# Reshaping a minibinder against molybdenum cofactor biosynthesis protein C

The target is molybdenum cofactor biosynthesis protein C from Bacillaceae.

Target sequence: MRRRQEVDHSGFIDISSMNAIKQHAYAKSSVQIDKELYENLQNGDLRHKQILENARFAGIMAAKNTSILLPNSHPKELTYIAIQFNWEVNSGSWDLIIEVEVKAKHPLPIHTEAMAAASIAALTVYDLCQHDALSIVLGPTYLSRKGNQRA

Starting binder sequence: SEVEEARRILDDIVNGPYTKEETQERGQALKEMLMSLAEREHDKEQLREMAAIFRRASALATELN

The predicted pose of the binder on its target:
């Protein structure tokens, strides 16, 4: 059983004899912005107030459509997805932290689903804000460990 | 289907005799409905339609045209 779970680097894994198990994944990304955009995201007009909601929606859609985008990815029914936004504000830096948690019952890991959600949520913030800021920098997307933020 | 209902709601907002404020409120409500549906919907064709509806609802909720 353990050896059948090794990834076949030649392509689409045959899961026809594998059992579904509880899969969990956490992913993180970030967007570095300037002070003016940060203030507008806190206190701006109606358009600015919708940006994180739209980014969350885009992230959910990306997670659920990963199998359409990644040619070796299996369709997976996610049973849970949560996307949280937190700010890390320091002297001279304004960082939007994007944290994703996904769950599924499936034979294969859901790592790419979590990372797709985080990456596309970040990209959506860039897309909606690119004309409002002097600089927007997308941070790395990576798998993370569960913190104290959610069970 | 709930996605077909979301499309009907969008058409009503676009074609209805709503004020600016009513259009914004209805657009926002439709976005919230779509957020909830996105968590539950697994069919790729329905998800594609939901994304199209969401884009239109977002414009209505923020720019009124």
């Amino acid at each position: 059983m353990r050896r059948r779970q090794e990834v076949d680097h030649s392509g689409f894994i045959d899961i026809s004899s594998m059992n579904a198990i509880k899969q969990h994944a956490y992913a993180k990304s970030s967007v570095q912005i300037d002070k003016e955009l940060y203030e507008n995201l806190q206190n701006g007009d109606l358009r600015h107030k919708q940006i994180l909601e739209n980014a969350r929606f885009a992230g959910i859609m990306a997670a659920k459509n990963t199998s359409i985008l990644l040619p070796n990815s299996h369709p997976k029914e996610l049973t849970y997805i949560a996307i949280q936004f937190n700010w890390e504000v320091n002297s001279g830096s304004w960082d939007l932290i994007i944290e994703v948690e996904v769950k599924a019952k499936h034979p294969l890991p859901i790592h790419t689903e979590a990372m797709a959600a985080a990456s596309i949520a970040a990209l959506t913030v860039y897309d909606l804000c690119q004309h409002d800021a002097l600089s927007i920098v997308l941070g790395p997307t990576y798998l993370s460990r569960k913190g104290n933020q959610r069970a | 289907s709930e996605v077909e209902e979301a499309r009907r709601i969008l058409d009503d907002i676009v074609n209805g005799p709503y004020t600016k404020e009513e259009t914004q409120e209805r657009g926002q409500a439709l976005k919230e409905m779509l957020m909830s549906l996105a968590e539950r919907e697994h069919d790729k064709e329905q998800l594609r339609e939901m994304a199209a509806i969401f884009r239109r609802a977002s414009a209505l909720a923020t720019e009124l045209n």

All the structures and binding effects described here are computed predictions, not measurements.

## 1. M35Q+L47Q+F54M

In the starting binder, our first incumbent, Met35 on helix 2 rests against the target's Arg56 and Phe57. On helix 3, Leu47 meets target Met61 and Lys64, while Phe54 meets target Asn54 and Phe57. Does M35Q+L47Q+F54M favour or disfavour binding?

It is predicted to disfavour binding strongly, so the incumbent stays. The mutant has no reliable placement on the target. Making two greasy side chains polar and removing a ring plausibly erodes hydrophobic packing, though the blame cannot be divided.

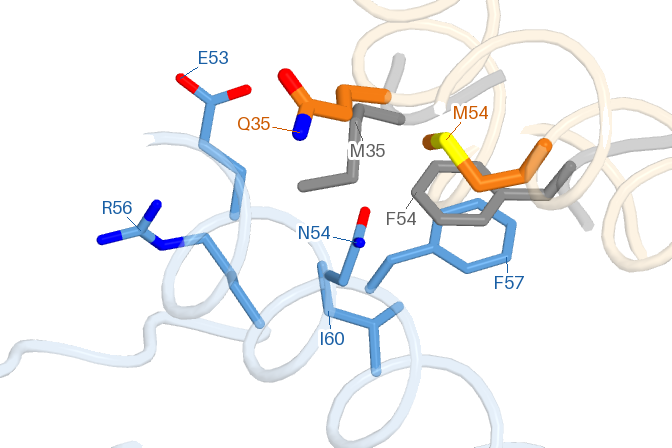
M35Q and F54M beside target Asn54, Arg56 and Phe57, with old side chains in gray, new ones in orange and target residues in blue. Here and below, any dashes link polar atoms that lie close in one sampled model; the text counts only contacts that most of the models share.

## 2. Q28S+A38W+F54L

The binder's Gln28 hydrogen-bonds to target Gln50 and Glu53. Its Ala38, like Phe54, touches target Phe57, and also makes a backbone hydrogen bond to target Lys64. Does Q28S+A38W+F54L bind better?

No, predicted binding is far worse, and no dependable complex emerges. Tryptophan may be too bulky for an alanine's place, but the other replacements could matter as much.

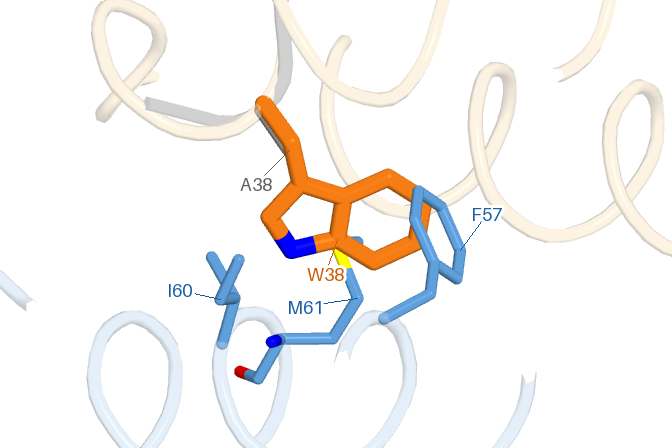
A38W, laid onto the earlier design's pose, with target Phe57, Ile60 and Met61.

## 3. E41D+E63D

Both binder glutamates lie in loops. Glu41 hydrogen-bonds through its backbone to target Lys64, while Glu63 has no lasting contact with the target. Would E41D+E63D bind more weakly than the incumbent, or more strongly?

More weakly, the prediction says, and its position on the target becomes uncertain. Aspartate keeps the charge and can make the same backbone bond, so the contacts do not explain the loss.

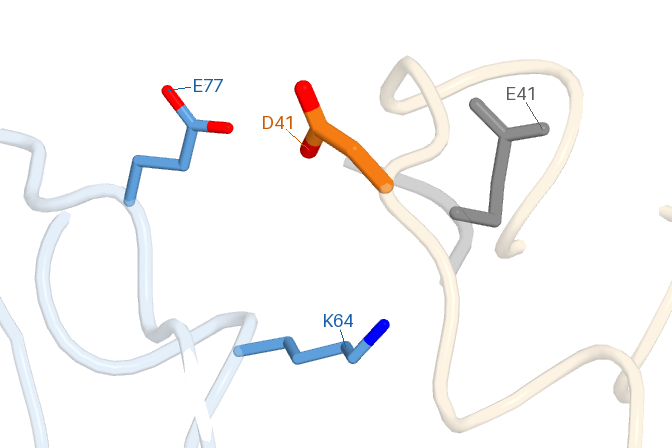
E41D with target Lys64 and Glu77.

## 4. E32L+K44T+F54L

Binder Glu32 sits near a like charge, target Glu53. Binder Lys44 hydrogen-bonds to the backbone of target Lys64 and leans on nearby Asn65 and Ile68. What happens when both are replaced along with the binder's Phe54?

Computed binding falls sharply, leaving no trustworthy pose. Any relief of charge repulsion seems to be outweighed by what is lost on helix 3.

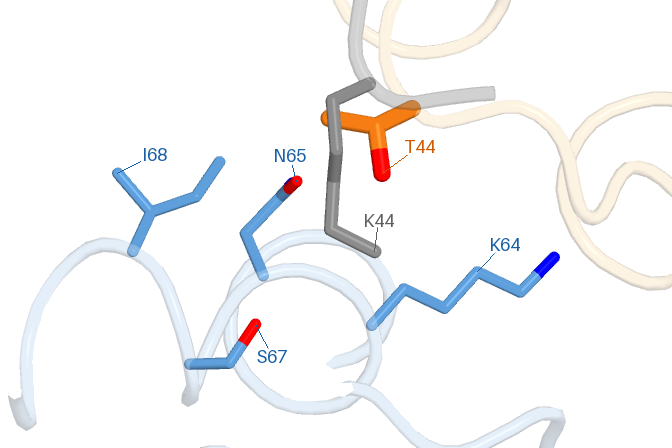
K44T with target Lys64, Asn65, Ser67 and Ile68.

## 5. M35L+H42Y

The binder's Met35 lies against target Arg56 and Phe57, and its loop residue His42 against target Glu77. Do leucine and tyrosine improve binding?

No, the mutant is predicted to bind worse and cannot be placed with confidence. Branched leucine may fit less well than methionine, or tyrosine may suit the acidic neighbour less well than histidine.

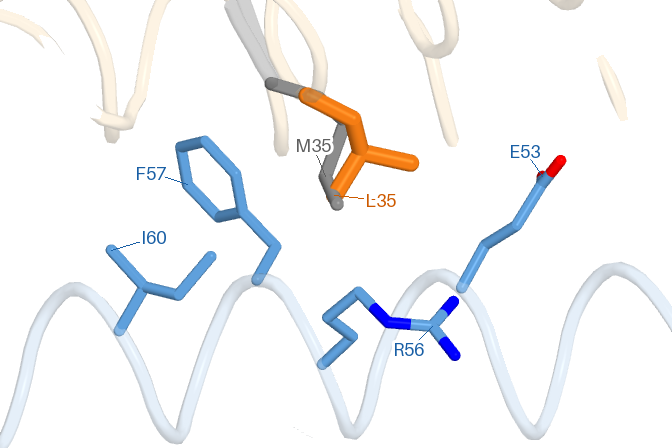
M35L with target Glu53, Arg56, Phe57 and Ile60.

## 6. M35E+L47I

This mutant changes binder Met35 together with Leu47, the partner of target Met61 and Lys64. Is binding weaker or stronger?

Much weaker, by prediction, with no convincing bound arrangement. Glutamate at position 35 could be repelled by target Glu53, and isoleucine branches closer to the backbone than leucine, which could spoil the fit.

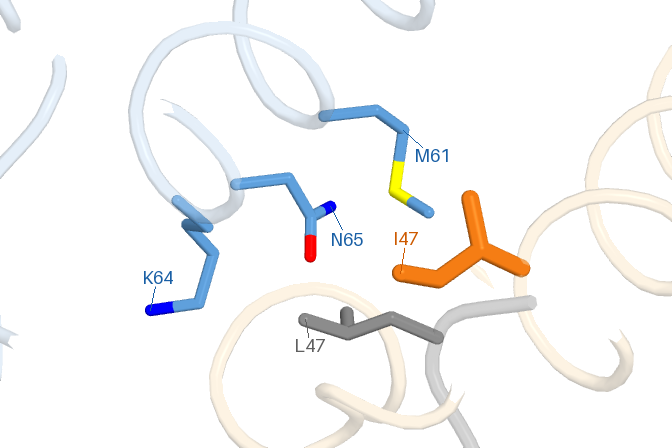
L47I with target Met61, Lys64 and Asn65.

## 7. F54L

Here the binder's Phe54, whose ring lies against target Asn54 and Phe57, is replaced alone. Does leucine favour or disfavour binding?

It heavily disfavours modelled binding, and the binder loses its well-defined pose. Since leucine is also hydrophobic, the site probably needs the size and flat face of phenylalanine. This replacement could by itself account for the losses in mutants 2 and 4, which therefore say little about their other changes.

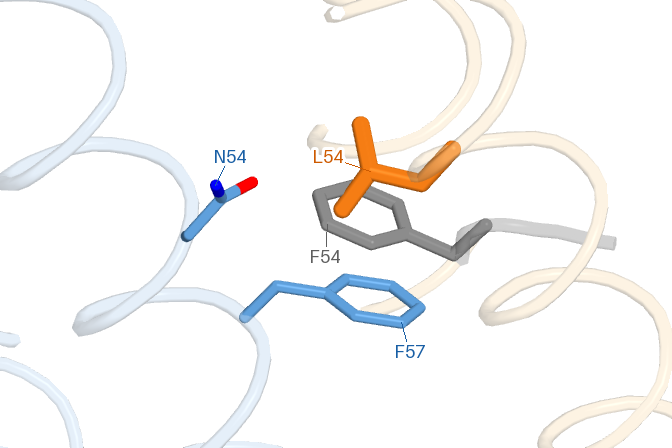
F54L with target Asn54 and Phe57.

## 8. H42Y+F54H

Binder His42 touches target Glu77, and binder Phe54 touches target Asn54 and Phe57. Does putting a different ring at each position make a better binder?

No, expected binding drops steeply, and the complex is too uncertain to inspect. Histidine is smaller and more polar than phenylalanine, so a ring alone may not suffice at position 54, although H42Y may contribute.

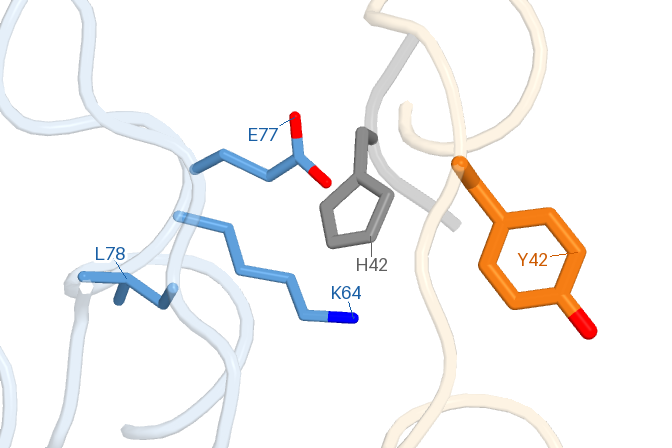
H42Y with target Lys64, Glu77 and Leu78.

## 9. Q28R+L34Y+K44W

On the binder, Gln28 bonds to target Gln50 and Glu53, Leu34 grazes target Phe57, and Lys44 reaches target Lys64, Asn65 and Ile68. Would three larger side chains weaken or strengthen binding?

They are predicted to weaken it greatly, and the starting design remains the incumbent. Crowding is a reasonable guess, but there is no reliable pose to check it against.

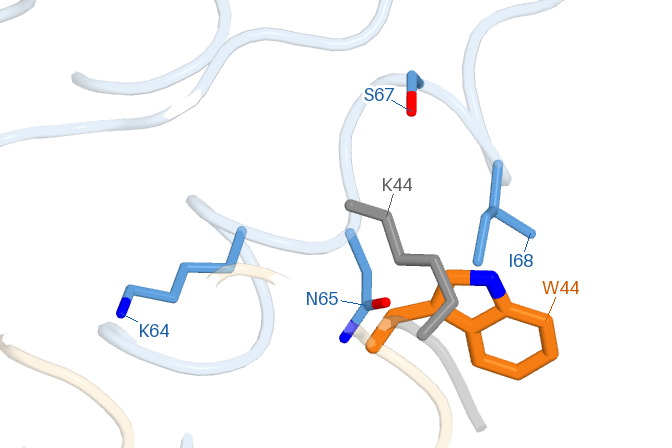
K44W, laid onto the earlier design's pose, with target Lys64, Asn65 and Ile68.

## 10. Q28M

The binder's Gln28, on helix 2, hydrogen-bonds to target Gln50 and Glu53. Does methionine here help or hinder?

It helps predicted binding, and Q28M becomes the incumbent. Met28 gives up the hydrogen bonds and only brushes target Gln50, so the contacts offer no clear explanation. Perhaps those bonds scarcely repay the cost of stripping water from glutamine.

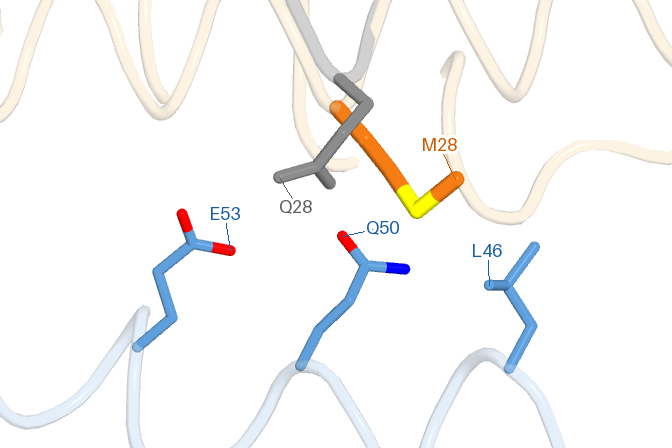
Q28M with target Leu46, Gln50 and Glu53.

## 11. K31M

One helical turn along, binder Lys31 hydrogen-bonds to target Gln50 and Asn54, and lies against target Glu53 in a salt bridge. Does methionine make binding better here?

No, computed binding is far worse, and lysine stays. Met31 merely skims those target residues, while binder Thr62 shifts from target Arg47 to Gln50. The replacement seems to surrender a polar network for very little packing.

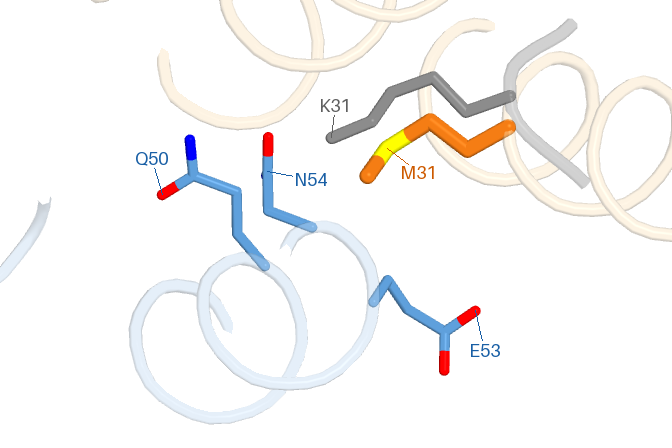
K31M with target Gln50, Glu53 and Asn54.

## 12. A38Y+M50W

The binder's Ala38 sits against target Phe57, which its Met50 on helix 3 only just reaches. Would A38Y+M50W bind more weakly or more strongly?

Far more weakly, according to the prediction, and no credible pose remains. The space around target Phe57 may be too tight for added rings, though neither replacement is tested alone.

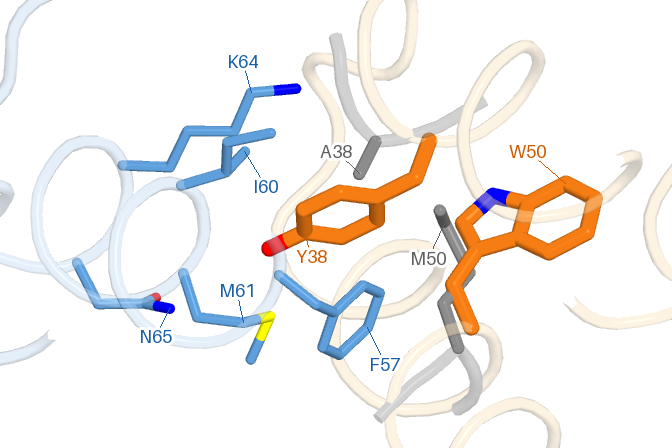
A38Y and M50W with target Phe57, Ile60, Met61 and Lys64.

## 13. Q24E+M35H+R40E

Along binder helix 2, Gln24 contacts target Leu46, and Arg40 lightly touches target Lys64. The incumbent's Met35 spans target Glu53, Arg56, Phe57 and Ile60. Is this combination favourable or unfavourable?

It is very unfavourable for predicted binding, and the binder's placement is unresolved. Histidine may fit poorly at position 35, or the added negative charge may be costly.

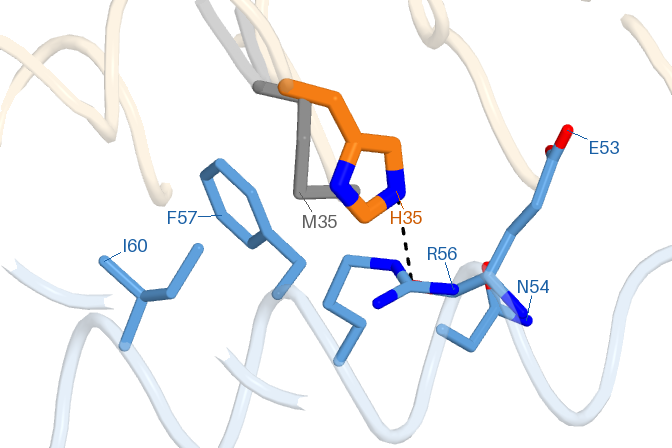
M35H with target Glu53, Arg56, Phe57 and Ile60.

## 14. M35T+K44Q

Binder Met35 covers that same patch, while Lys44 bonds to the backbone of target Lys64 and rests on target Asn65 and Ile68. Does M35T+K44Q bind better?

Yes, predicted binding rises greatly, and both replacements join the incumbent. Thr35 hydrogen-bonds to target Glu53 and nestles against it and Arg56, while Gln44 keeps the bond to the target backbone. Binder Met28 now reaches target Lys49 and Glu53, and binder Glu32 also meets Glu53. Meanwhile, binder Lys31 loses its bond to target Gln50, and binder Thr62 leaves target Arg47.

Threonine's short side chain and hydroxyl may let helix 2 settle around target Glu53, but the credit belongs to the pair.

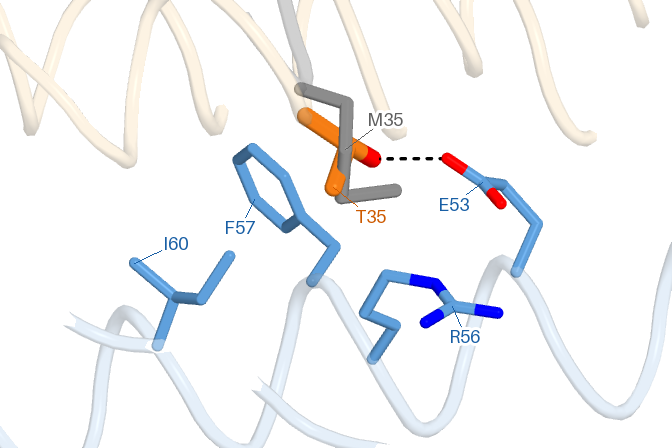
M35T with target Glu53, Arg56, Phe57 and Ile60.

## 15. K31M+Q46K+T62A

In the incumbent, Lys31 hydrogen-bonds to target Asn54, Gln46 has no persistent target contact, and Thr62 grazes target Gln50. Would replacing all three give weaker or stronger binding?

Stronger, by prediction, and all three are carried forward. Met31 lies against target Gln50 and Glu53. Binder Ser58 gains side-chain and backbone hydrogen bonds to target Gln50, as binder Ala61 loses its backbone bond to that residue.

Compared with mutant 11, lysine has less of a polar network to give up, and methionine packs more fully. That may explain the reversal, although Q46K and T62A could also be responsible.

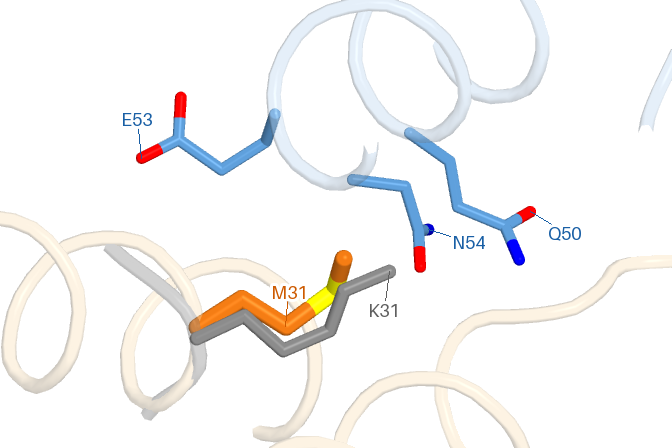
K31M with target Gln50, Glu53 and Asn54.

## 16. M31K+F54R+A62T

Binder Met31 contacts target Gln50 and Glu53, and binder Ala62 skims Gln50. Both revert, while the binder's Phe54, now against target Glu53, Asn54 and Phe57, becomes arginine. Does this favour or disfavour binding?

It strongly disfavours computed binding, with no reliable complex, so the incumbent stands. Arginine could in principle pair with target Glu53, but losing the ring probably costs more. The reversions may add to the loss.

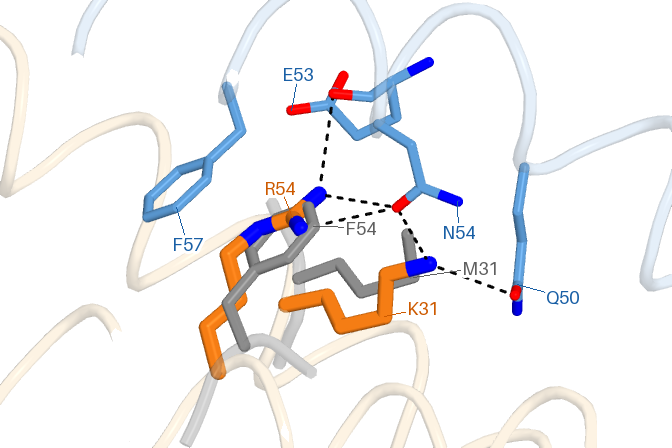
F54R and M31K with target Gln50, Glu53, Asn54 and Phe57.

## 17. T23K+E49Q

Neither Thr23 on binder helix 2 nor Glu49 on helix 3 touches the target consistently. Does T23K+E49Q improve binding?

No, predicted binding stays about the same, and the incumbent is kept. The new side chains also make no steady contact, which probably explains the tolerance. Binder Ser58 loses its backbone bond to target Gln50 at no evident cost.

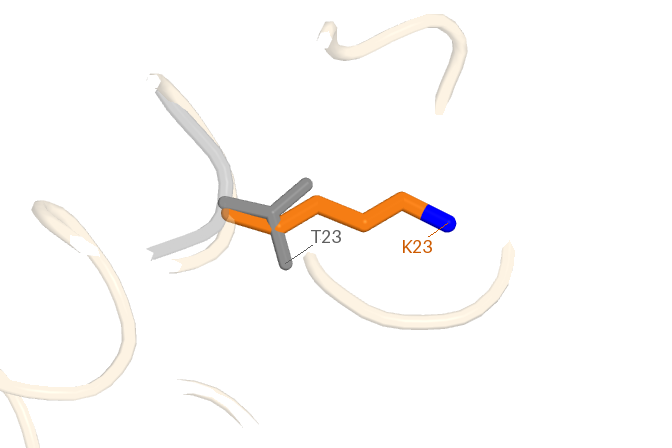
T23K, with no target residue close enough to be drawn.

## What this target wants from a binder

The best design in the series is mutant 15, which carries Q28M+K31M+M35T+K44Q+Q46K+T62A and is predicted to bind far better than the start, with a confidently modelled interface.

Final binder sequence: SEVEEARRILDDIVNGPYTKEETQERGMALMEMLTSLAEREHDQEKLREMAAIFRRASALAAELN

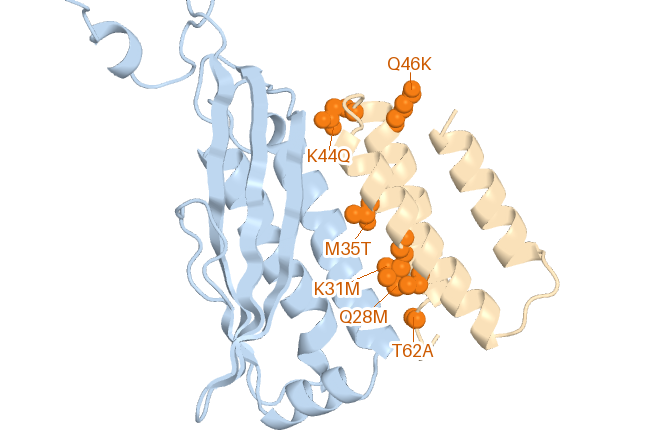
The whole final complex, with the target in pale blue, the binder in pale orange and side chains that differ from the start as orange spheres.

The predictions favour a closely fitted hydrophobic centre. The binder's Phe54, Ala38 and Ala51 gather around target Phe57, with binder Leu47 against target Met61 and Lys64. The case for phenylalanine at position 54 is clearest, since even leucine alone is very costly. Keeping position 38 small and position 47 as leucine rests on combined replacements.

Around target Gln50 and Glu53, the predictions favour flexible, nonpolar methionine at binder position 28 and small hydroxyl-bearing partners at Thr35 and Ser58. Position 31 appears to depend on its surroundings: lysine is preferred while its polar network is intact, and methionine fares well alongside the later replacements. At the other end, the binder holds target Lys64 through the backbone of Ala38, Glu39 and Glu41 and the side chain of Gln44, while its His42 bonds to target Glu77.

The predictions argue against replacing Phe54 and, less directly, against bulky rings at binder positions 38, 44 and 50 or changes to the loop at 41 and 42. Mutants with glutamine, leucine, glutamate or histidine at position 35 all fare worse, always in company with other changes. The favoured choice there is threonine, paired with glutamine at position 44.